This site on bacterial ribosome-binding factor A poses a mixed chemical problem. A binder has to cover nonpolar side chains on a helix while also accommodating the neighbouring loop, with its charges of both signs and its backbone groups available for hydrogen bonding.

Target sequence: MAARPMHANPDLAGIWEKPRRRPARVADTIKTEIALLLLRKIKDPRLTQVTITNVSVTDDLAMARVFYSVYEDAAAEEAGQGLLKATGFIRSHLAHVLSMRHVPKLLFLYDESLRRQADMERLFHEIEQEDGSKTD

Starting nanobody (VHH) sequence: QVQLQESGGGLVQPGGSLRLSCAASGFTDNDYAMRWYRQAPGEEREFVAFINSEGDITNYADSVKGRFTISRDNGKNTLYLQMNSLKPEDTAVYFCVATILLAGPSWGQGTQVTVSS

Backbone model:
């Protein structure tokens, strides 16, 4: 039997990644679609400052952790309440888009990344003001 | 990248009107929401008005409801704020803000509105 050289097939590499990619692909879709809803369809004023920062989905696709942040600290609690109120609307939309028999349960988690960045910038500003006063 | 430039600010008497504009560039489509914020001297920035990407959903702060109207012209990538029945407490720097898909907000540089007799 004559041996023939095998050549790389990019499609086969992509196929081998599918089982490990499904929770990540669902997470990416959820992130994008919730962000689109916030830009296009959401009427609740509590959600005007919300940014979706990350989504992770459990391997069984039963739950999605949806991380969000807001620009103003005072808006964080209202944003959480607004997201809870909007959960049914969001899940209904996701059922349409994902073509899934069972849409993951959504757990909204506040991501303090923007707040931590602002706190660090404020701390650095306070240090610079203190140093400037001492050098007077 | 995304750039926002406000214009239309100025000095106006109480009861007067101004129309602010925000020219947006660097967008490839209409998938961004727009907002106006304002900041009075010594105060934190305060939400004023919101408009969704399609322009059919708006929200206003209670302090401006009925007096201000937000709108957008997606053909010109321009956001507007029509301000009527202006009061001294409306005096502030007004900022336009764009939220694009999967990114944090982009802010304009601001335009001064002063309402004084």
């Amino acid at each position: 039997m004559a041996a023939r050289p095998m050549h790389a097939n990019p499609d086969l590499a992509g196929i081998w990644e599918k089982p490990r990619r499904r929770p990540a692909r669902v997470a990416d879709t959820i992130k994008t679609e919730i962000a689109l809803l916030l830009l296009r369809k959401i009427k609740d004023p509590r959600l005007t400052q919300v940014t979706i920062t990350n989504v992770s989905v459990t391997d069984d696709l039963a739950m999605a952790r949806v991380f969000y942040s807001v620009y103003e600290d005072a808006a964080a609690e209202e944003a959480g309440q607004g997201l809870l109120k909007a959960t049914g609307f969001i899940r209904s939309h996701l059922a349409h888009v994902l073509s899934m028999r069972h849409v993951p349960k959504l757990l909204f988690l506040y991501d303090e990344s923007l707040r931590r960045q602002a706190d660090m910038e404020r701390l650095f500003h306070e240090i610079e003001q203190e140093d400037g006063s001492k050098t007077d | 990248q995304v750039q926002l430039q406000e214009s239309g600010g100025g000095l106006v008497q109480p009861g007067g009107s101004l129309r602010l504009s925000c020219a947006a560039s660097g967008f490839t489509d209409n998938d961004y929401a727009m907002r106006w914020y304002r900041q009075a001297p010594g105060e934190e920035r305060e939400f004023v008005a919101f408009i969704n990407s399609e322009g059919d959903i708006t929200n206003y702060a209670d302090s401006v409801k009925g007096r201000f109207t937000i709108s957008r012209d997606n053909g010109k990538n321009t956001l507007y704020l029509q301000m009527n029945s202006l009061k001294p407490e409306d005096t502030a720097v007004y900022f336009c803000v764009a939220t694009i898909l999967l990114a944090g907000p982009s802010w304009g540089q601001g335009t001064q509105v002063t309402v004084s007799s």

Residues are numbered sequentially along each chain, not by an antibody scheme. All structures and outcomes here come from computational prediction, and none has been measured in an experiment.

In the starting design, the binder's CDR3 meets the helix, with L101 against target A35, L36 and L39. CDR2 follows the loop, where binder N52, S53 and N59 hydrogen-bond to the backbone of target R40, L39 and K43, respectively. In CDR1, D31 forms a salt bridge with target R40, while framework residues reach target Q49 and Y71.

## Candidate 1: I100S

The CDR3 mutation I100S leaves predicted binding about the same. Isoleucine and serine both only graze target L39, which suggests that this side chain contributes little. Binder L102 loses contact with target K31, and the starting design is retained.

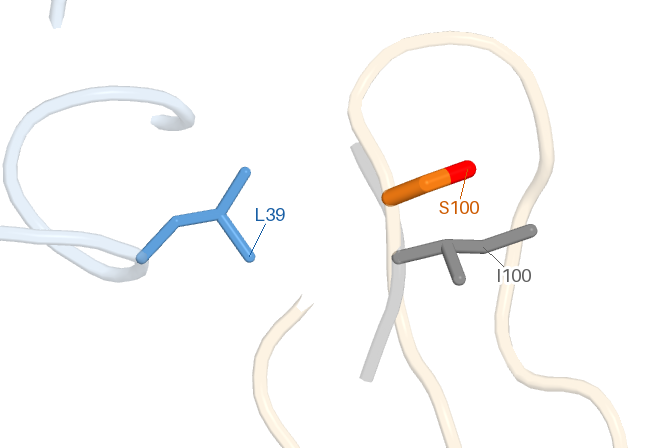
I100S beside target L39, with the old side chain in gray, the new one in orange and the target in blue. The close-ups each come from a single predicted structure, whose polar contacts are dashed; the text counts only contacts that most of the models share.

## Candidate 2: N59G and G104A

Combining N59G with G104A underperforms the starting design in silico. Glycine gives up the asparagine's hydrogen bond to the target K43 backbone and its packing against target P45. Binder position 104 has no stable contact either way, so N59G is the likelier cause, although it is not isolated.

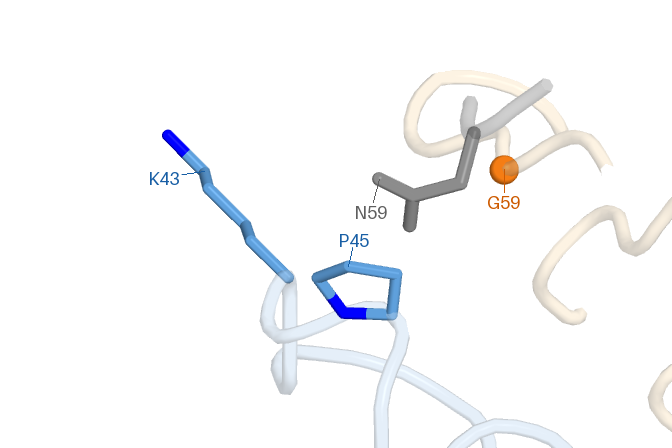
N59G beside target K43 and P45.

## Candidate 3: S53A and N59Y

With S53A and N59Y, the nanobody is predicted to bind about as well as before. Binder A53 keeps the backbone-to-backbone hydrogen bond with target L39 but lacks the serine's additional bond. Y59 bonds to the backbone of target K43 and D44 and lies against K43, P45 and T48. Gains and losses may cancel, and neither mutation is kept.

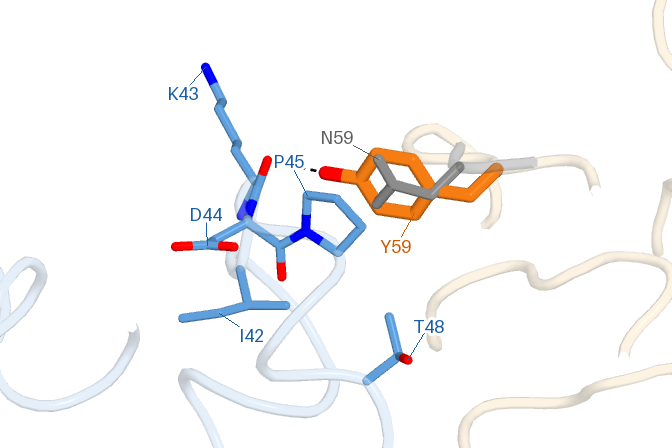
N59Y with target I42 to P45 and T48.

## Candidate 4: N59D

N59D alone is predicted to destabilize the complex severely, and no reliable binding pose emerges. Aspartate resembles asparagine in size but is negatively charged, and its side chain cannot donate a hydrogen bond. It plausibly suits neither the target loop's backbone carbonyls nor nearby target D44.

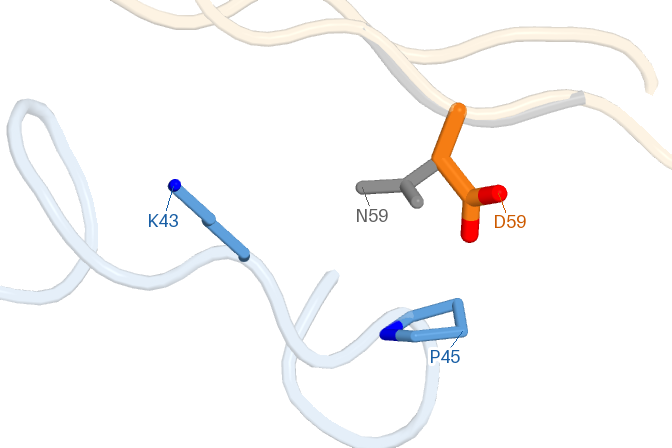
N59D laid onto the earlier design's pose, beside target K43 and P45.

## Candidate 5: R35I, D56Y and L101Y

Together, R35I, D56Y and L101Y underperform by a wide margin in silico. Originally, binder R35 bonds to the target T48 backbone, D56 skims target R40 and L101 covers the helix. The variant cannot be placed with confidence, so its contacts are unknown and no single mutation can be blamed.

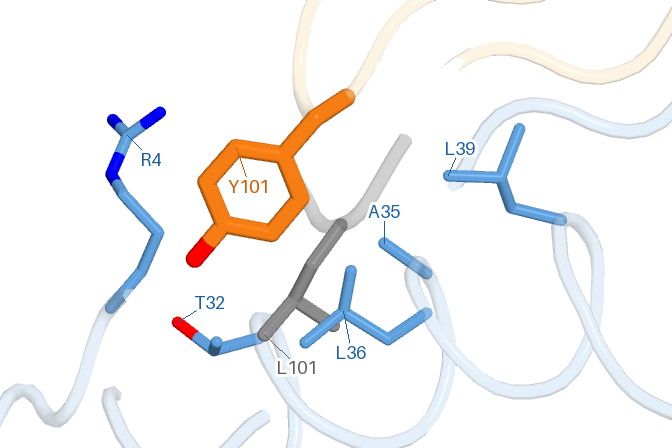
L101Y with target T32, A35, L36 and L39.

## Candidate 6: E54L

E54L makes no appreciable difference to predicted binding. The CDR2 glutamate has no persistent partner and the leucine only brushes target R40, consistent with a peripheral position. Binder A33 loses contact with target L39, and the mutation is dropped.

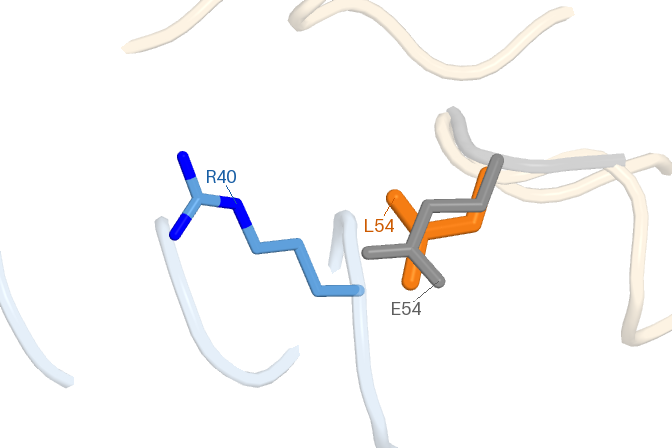
E54L near target R40, with the old binder laid onto the new pose.

## Candidate 7: T99K

T99K performs on a par with the starting design in silico and is not adopted. The CDR3 lysine preserves packing against target L39 and adds a hydrogen bond to the target V50 backbone. That gain may be offset elsewhere, as binder Y37 lets go of target Q49 and binder A33 of target L39.

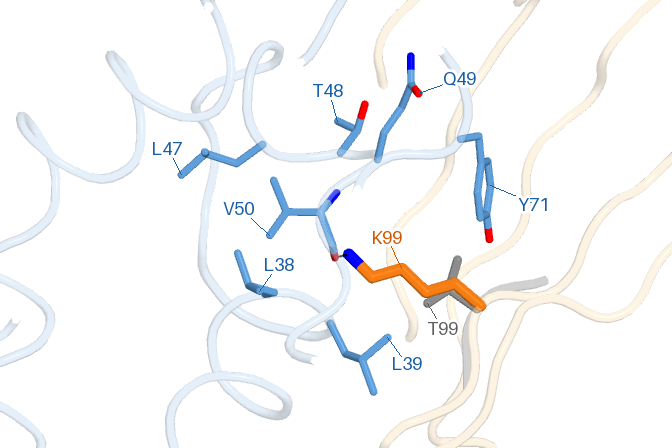
T99K among target L39, T48, Q49 and V50.

## Candidate 8: F50R and N52W

The variant carrying F50R and N52W is predicted to bind far worse. In the starting CDR2, F50 rests on target T48 and N52 bonds to the target R40 backbone. Added charge and bulk may disrupt this close fit, but there is no dependable pose to confirm it.

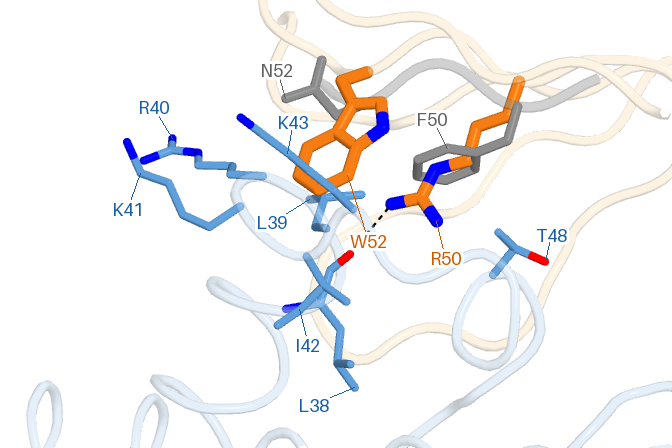
N52W and F50R with target L38 to K43 and T48.

## Candidate 9: I57F, T99I and L101V

The combination of I57F, T99I and L101V outperforms the starting design in silico. Where binder I57 touched target K41 and K43, F57 spreads across K43, D44, P45 and T48. Binder I99 stays against target L39, and V101 adds target T32 to the leucine's helix contacts. Binder D56 also gains a salt bridge with target K43.

An aromatic face on the loop and branched nonpolar groups on the helix could each help, but their effects are not separated. All three mutations carry forward in the best design so far.

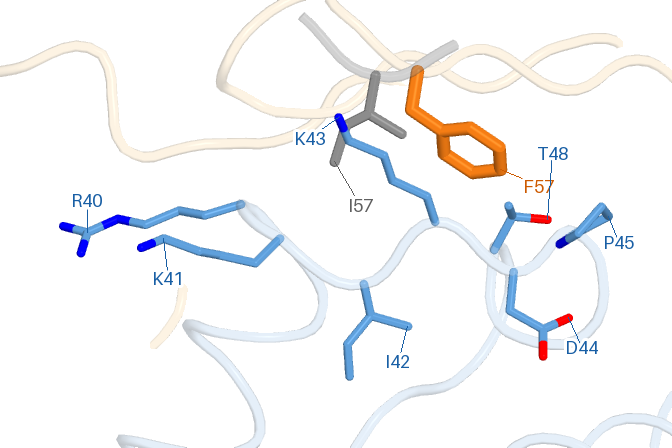
I57F with target R40 to P45 and T48.

## Candidate 10: F50Y, E54P and F57L

F50Y, E54P and F57L are together predicted to destabilize the complex greatly relative to the best design so far. Binder Y50 still meets target T48 and P54 presses against target R40, but L57 retreats to target K41 and K43. Hydrogen bonds from binder S53 to target L39 and from binder N59 to target T48 are lost. Reduced loop coverage, the added hydroxyl or proline's backbone constraint could contribute.

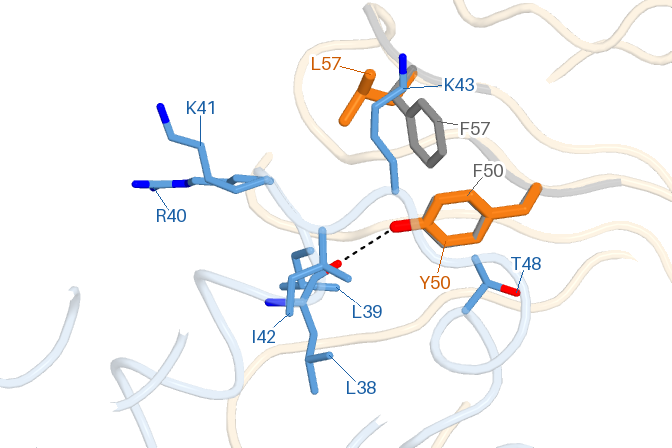
F57L and F50Y near target K41, K43 and T48, with the old binder laid onto the new pose.

## Candidate 11: F50Q, F57D and V101S

Introducing F50Q, F57D and V101S makes predicted binding much worse, with no trustworthy pose. Each replaces a nonpolar group on the target's loop or helix with a polar one, so the combined loss of hydrophobic packing is a reasonable explanation.

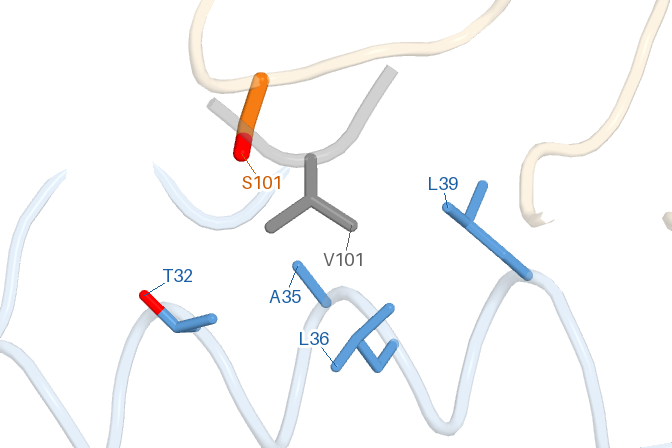
V101S laid onto the earlier design's pose, with target T32, A35, L36 and L39.

## Candidate 12: D56Y

On its own, D56Y underperforms the best design so far in silico. The salt bridge to target K43 gives way to a hydrogen bond with the target R40 backbone, and binder F57 loses contact with target D44. The charge pair appears to be worth more than its replacement.

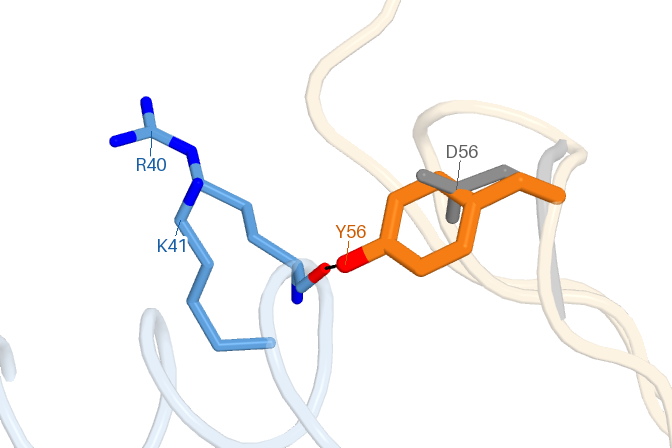
D56Y near target R40 and K41, with the old binder laid onto the new pose.

## Candidate 13: I99L and L102T

Predicted binding is essentially unchanged by I99L with L102T. Binder L99 only grazes target L39 and T51, where isoleucine sat firmly on L39, and T102 loses the leucine's faint contact with target T32. These looser contacts seem tolerable, but the pair is not retained.

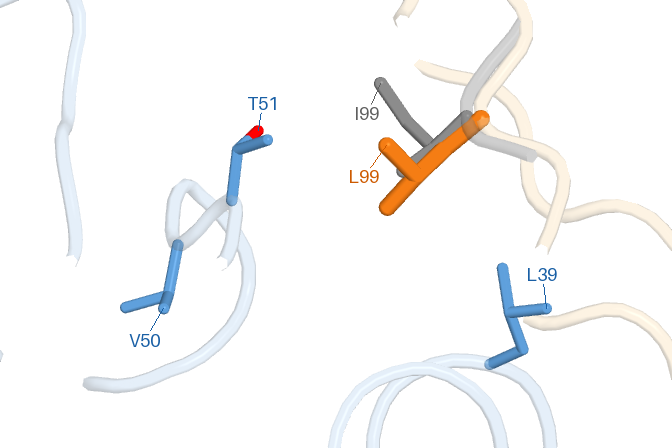
I99L near target L39, V50 and T51, with the old binder laid onto the new pose.

## Candidate 14: A103G

A103G is predicted to stabilize the complex and joins the best design so far. Neither residue makes lasting contact with the target, so contacts do not explain the gain. Glycine might allow CDR3 a more favorable backbone conformation.

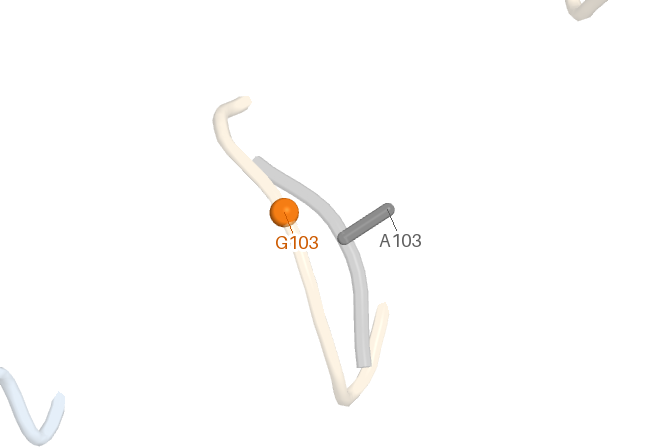
A103G, with no target residue close enough to be drawn.

## Candidate 15: N59S and I100S

N59S with I100S roughly matches the best design so far in silico and is set aside. Binder S59 still touches target P45 but loses the asparagine's packing and hydrogen bond with target T48, and position 100 remains marginal to target L39. Elsewhere, binder F57 loses target T48, while binder Y37 gains target E72.

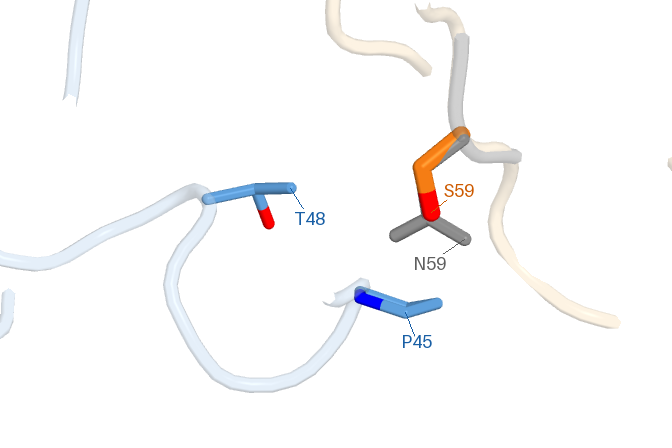
N59S beside target P45 and T48.

## Candidate 16: I100S and P105L

With I100S and P105L, the nanobody is predicted to bind better, and both mutations are kept. Binder S100 skims target L39 as isoleucine did, while L105 lightly touches target Y71, where proline had no steady partner. Binder Y37 regains packing against target Q49, and V101 loses target L39. The earlier neutral results with I100S point toward P105L, but that mutation is not tested alone, and these small shifts explain little.

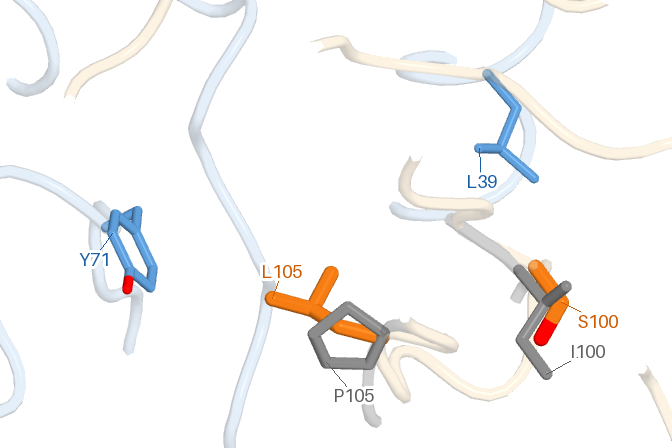
I100S and P105L with target L39 and Y71.

## Candidate 17: N59Q and I99W

Pairing N59Q with I99W substantially underperforms the best design so far in silico. Binder Q59 stays against target P45 and T48 but loses the asparagine's hydrogen bonds to both. W99 extends from target L39 to T51, while binder Y37 disengages from target Q49. The larger side chains may disturb polar contacts, though their individual roles are unresolved.

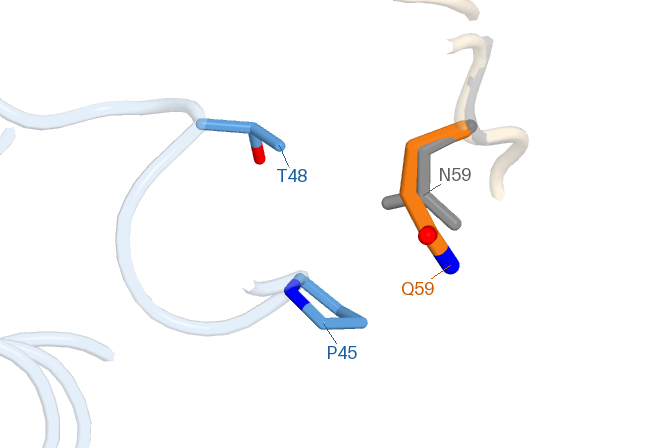
N59Q near target P45 and T48, with the old binder laid onto the new pose.

## What the predictions favor

The best design overall is candidate 16, which carries I57F, T99I, I100S, L101V, A103G and P105L and is predicted to bind far better than the starting nanobody.

Final sequence: QVQLQESGGGLVQPGGSLRLSCAASGFTDNDYAMRWYRQAPGEEREFVAFINSEGDFTNYADSVKGRFTISRDNGKNTLYLQMNSLKPEDTAVYFCVAISVLGGLSWGQGTQVTVSS

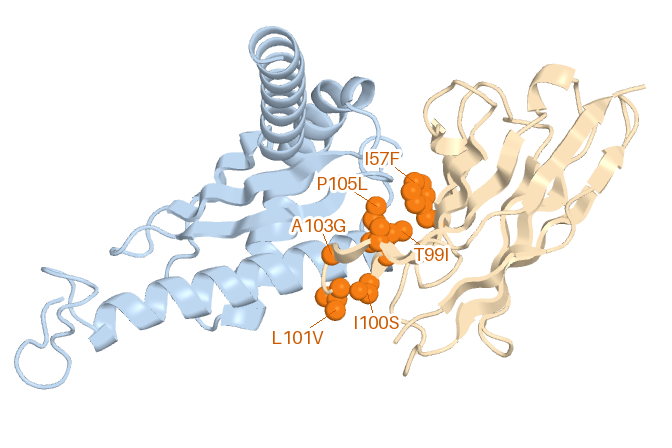
The final complex, with the target in pale blue, the binder in pale orange and side chains that differ from the start as orange spheres.

In this confidently modelled interface, CDR2 holds the target loop. The predictions favor phenylalanine at binder positions 50 and 57, against target T48 and K43 to P45, and aspartate at 56 to pair with target K43. Binder N52, S53 and N59 supply hydrogen bonds to the target backbone. Position 59 also accepts tyrosine or serine in the combinations tried.

On the helix, the favored design places compact nonpolar residues at binder positions 99 and 101, although 99 also tolerates threonine, lysine and leucine. Binder D31 pairs with target R40, while R35 and the framework residues Y37, R45, F47 and W107 engage the target patch formed by T48, Q49, Y71 and E72. Glycine at binder position 103 and the S100/L105 pair are favored despite little direct contact.

The predictions argue most directly against aspartate at binder position 59 and tyrosine at 56. With less certainty, because the mutations come in groups, they also disfavor polar replacements at 50, 57 and 101, glycine or glutamine at 59, and tryptophan at 52 or 99.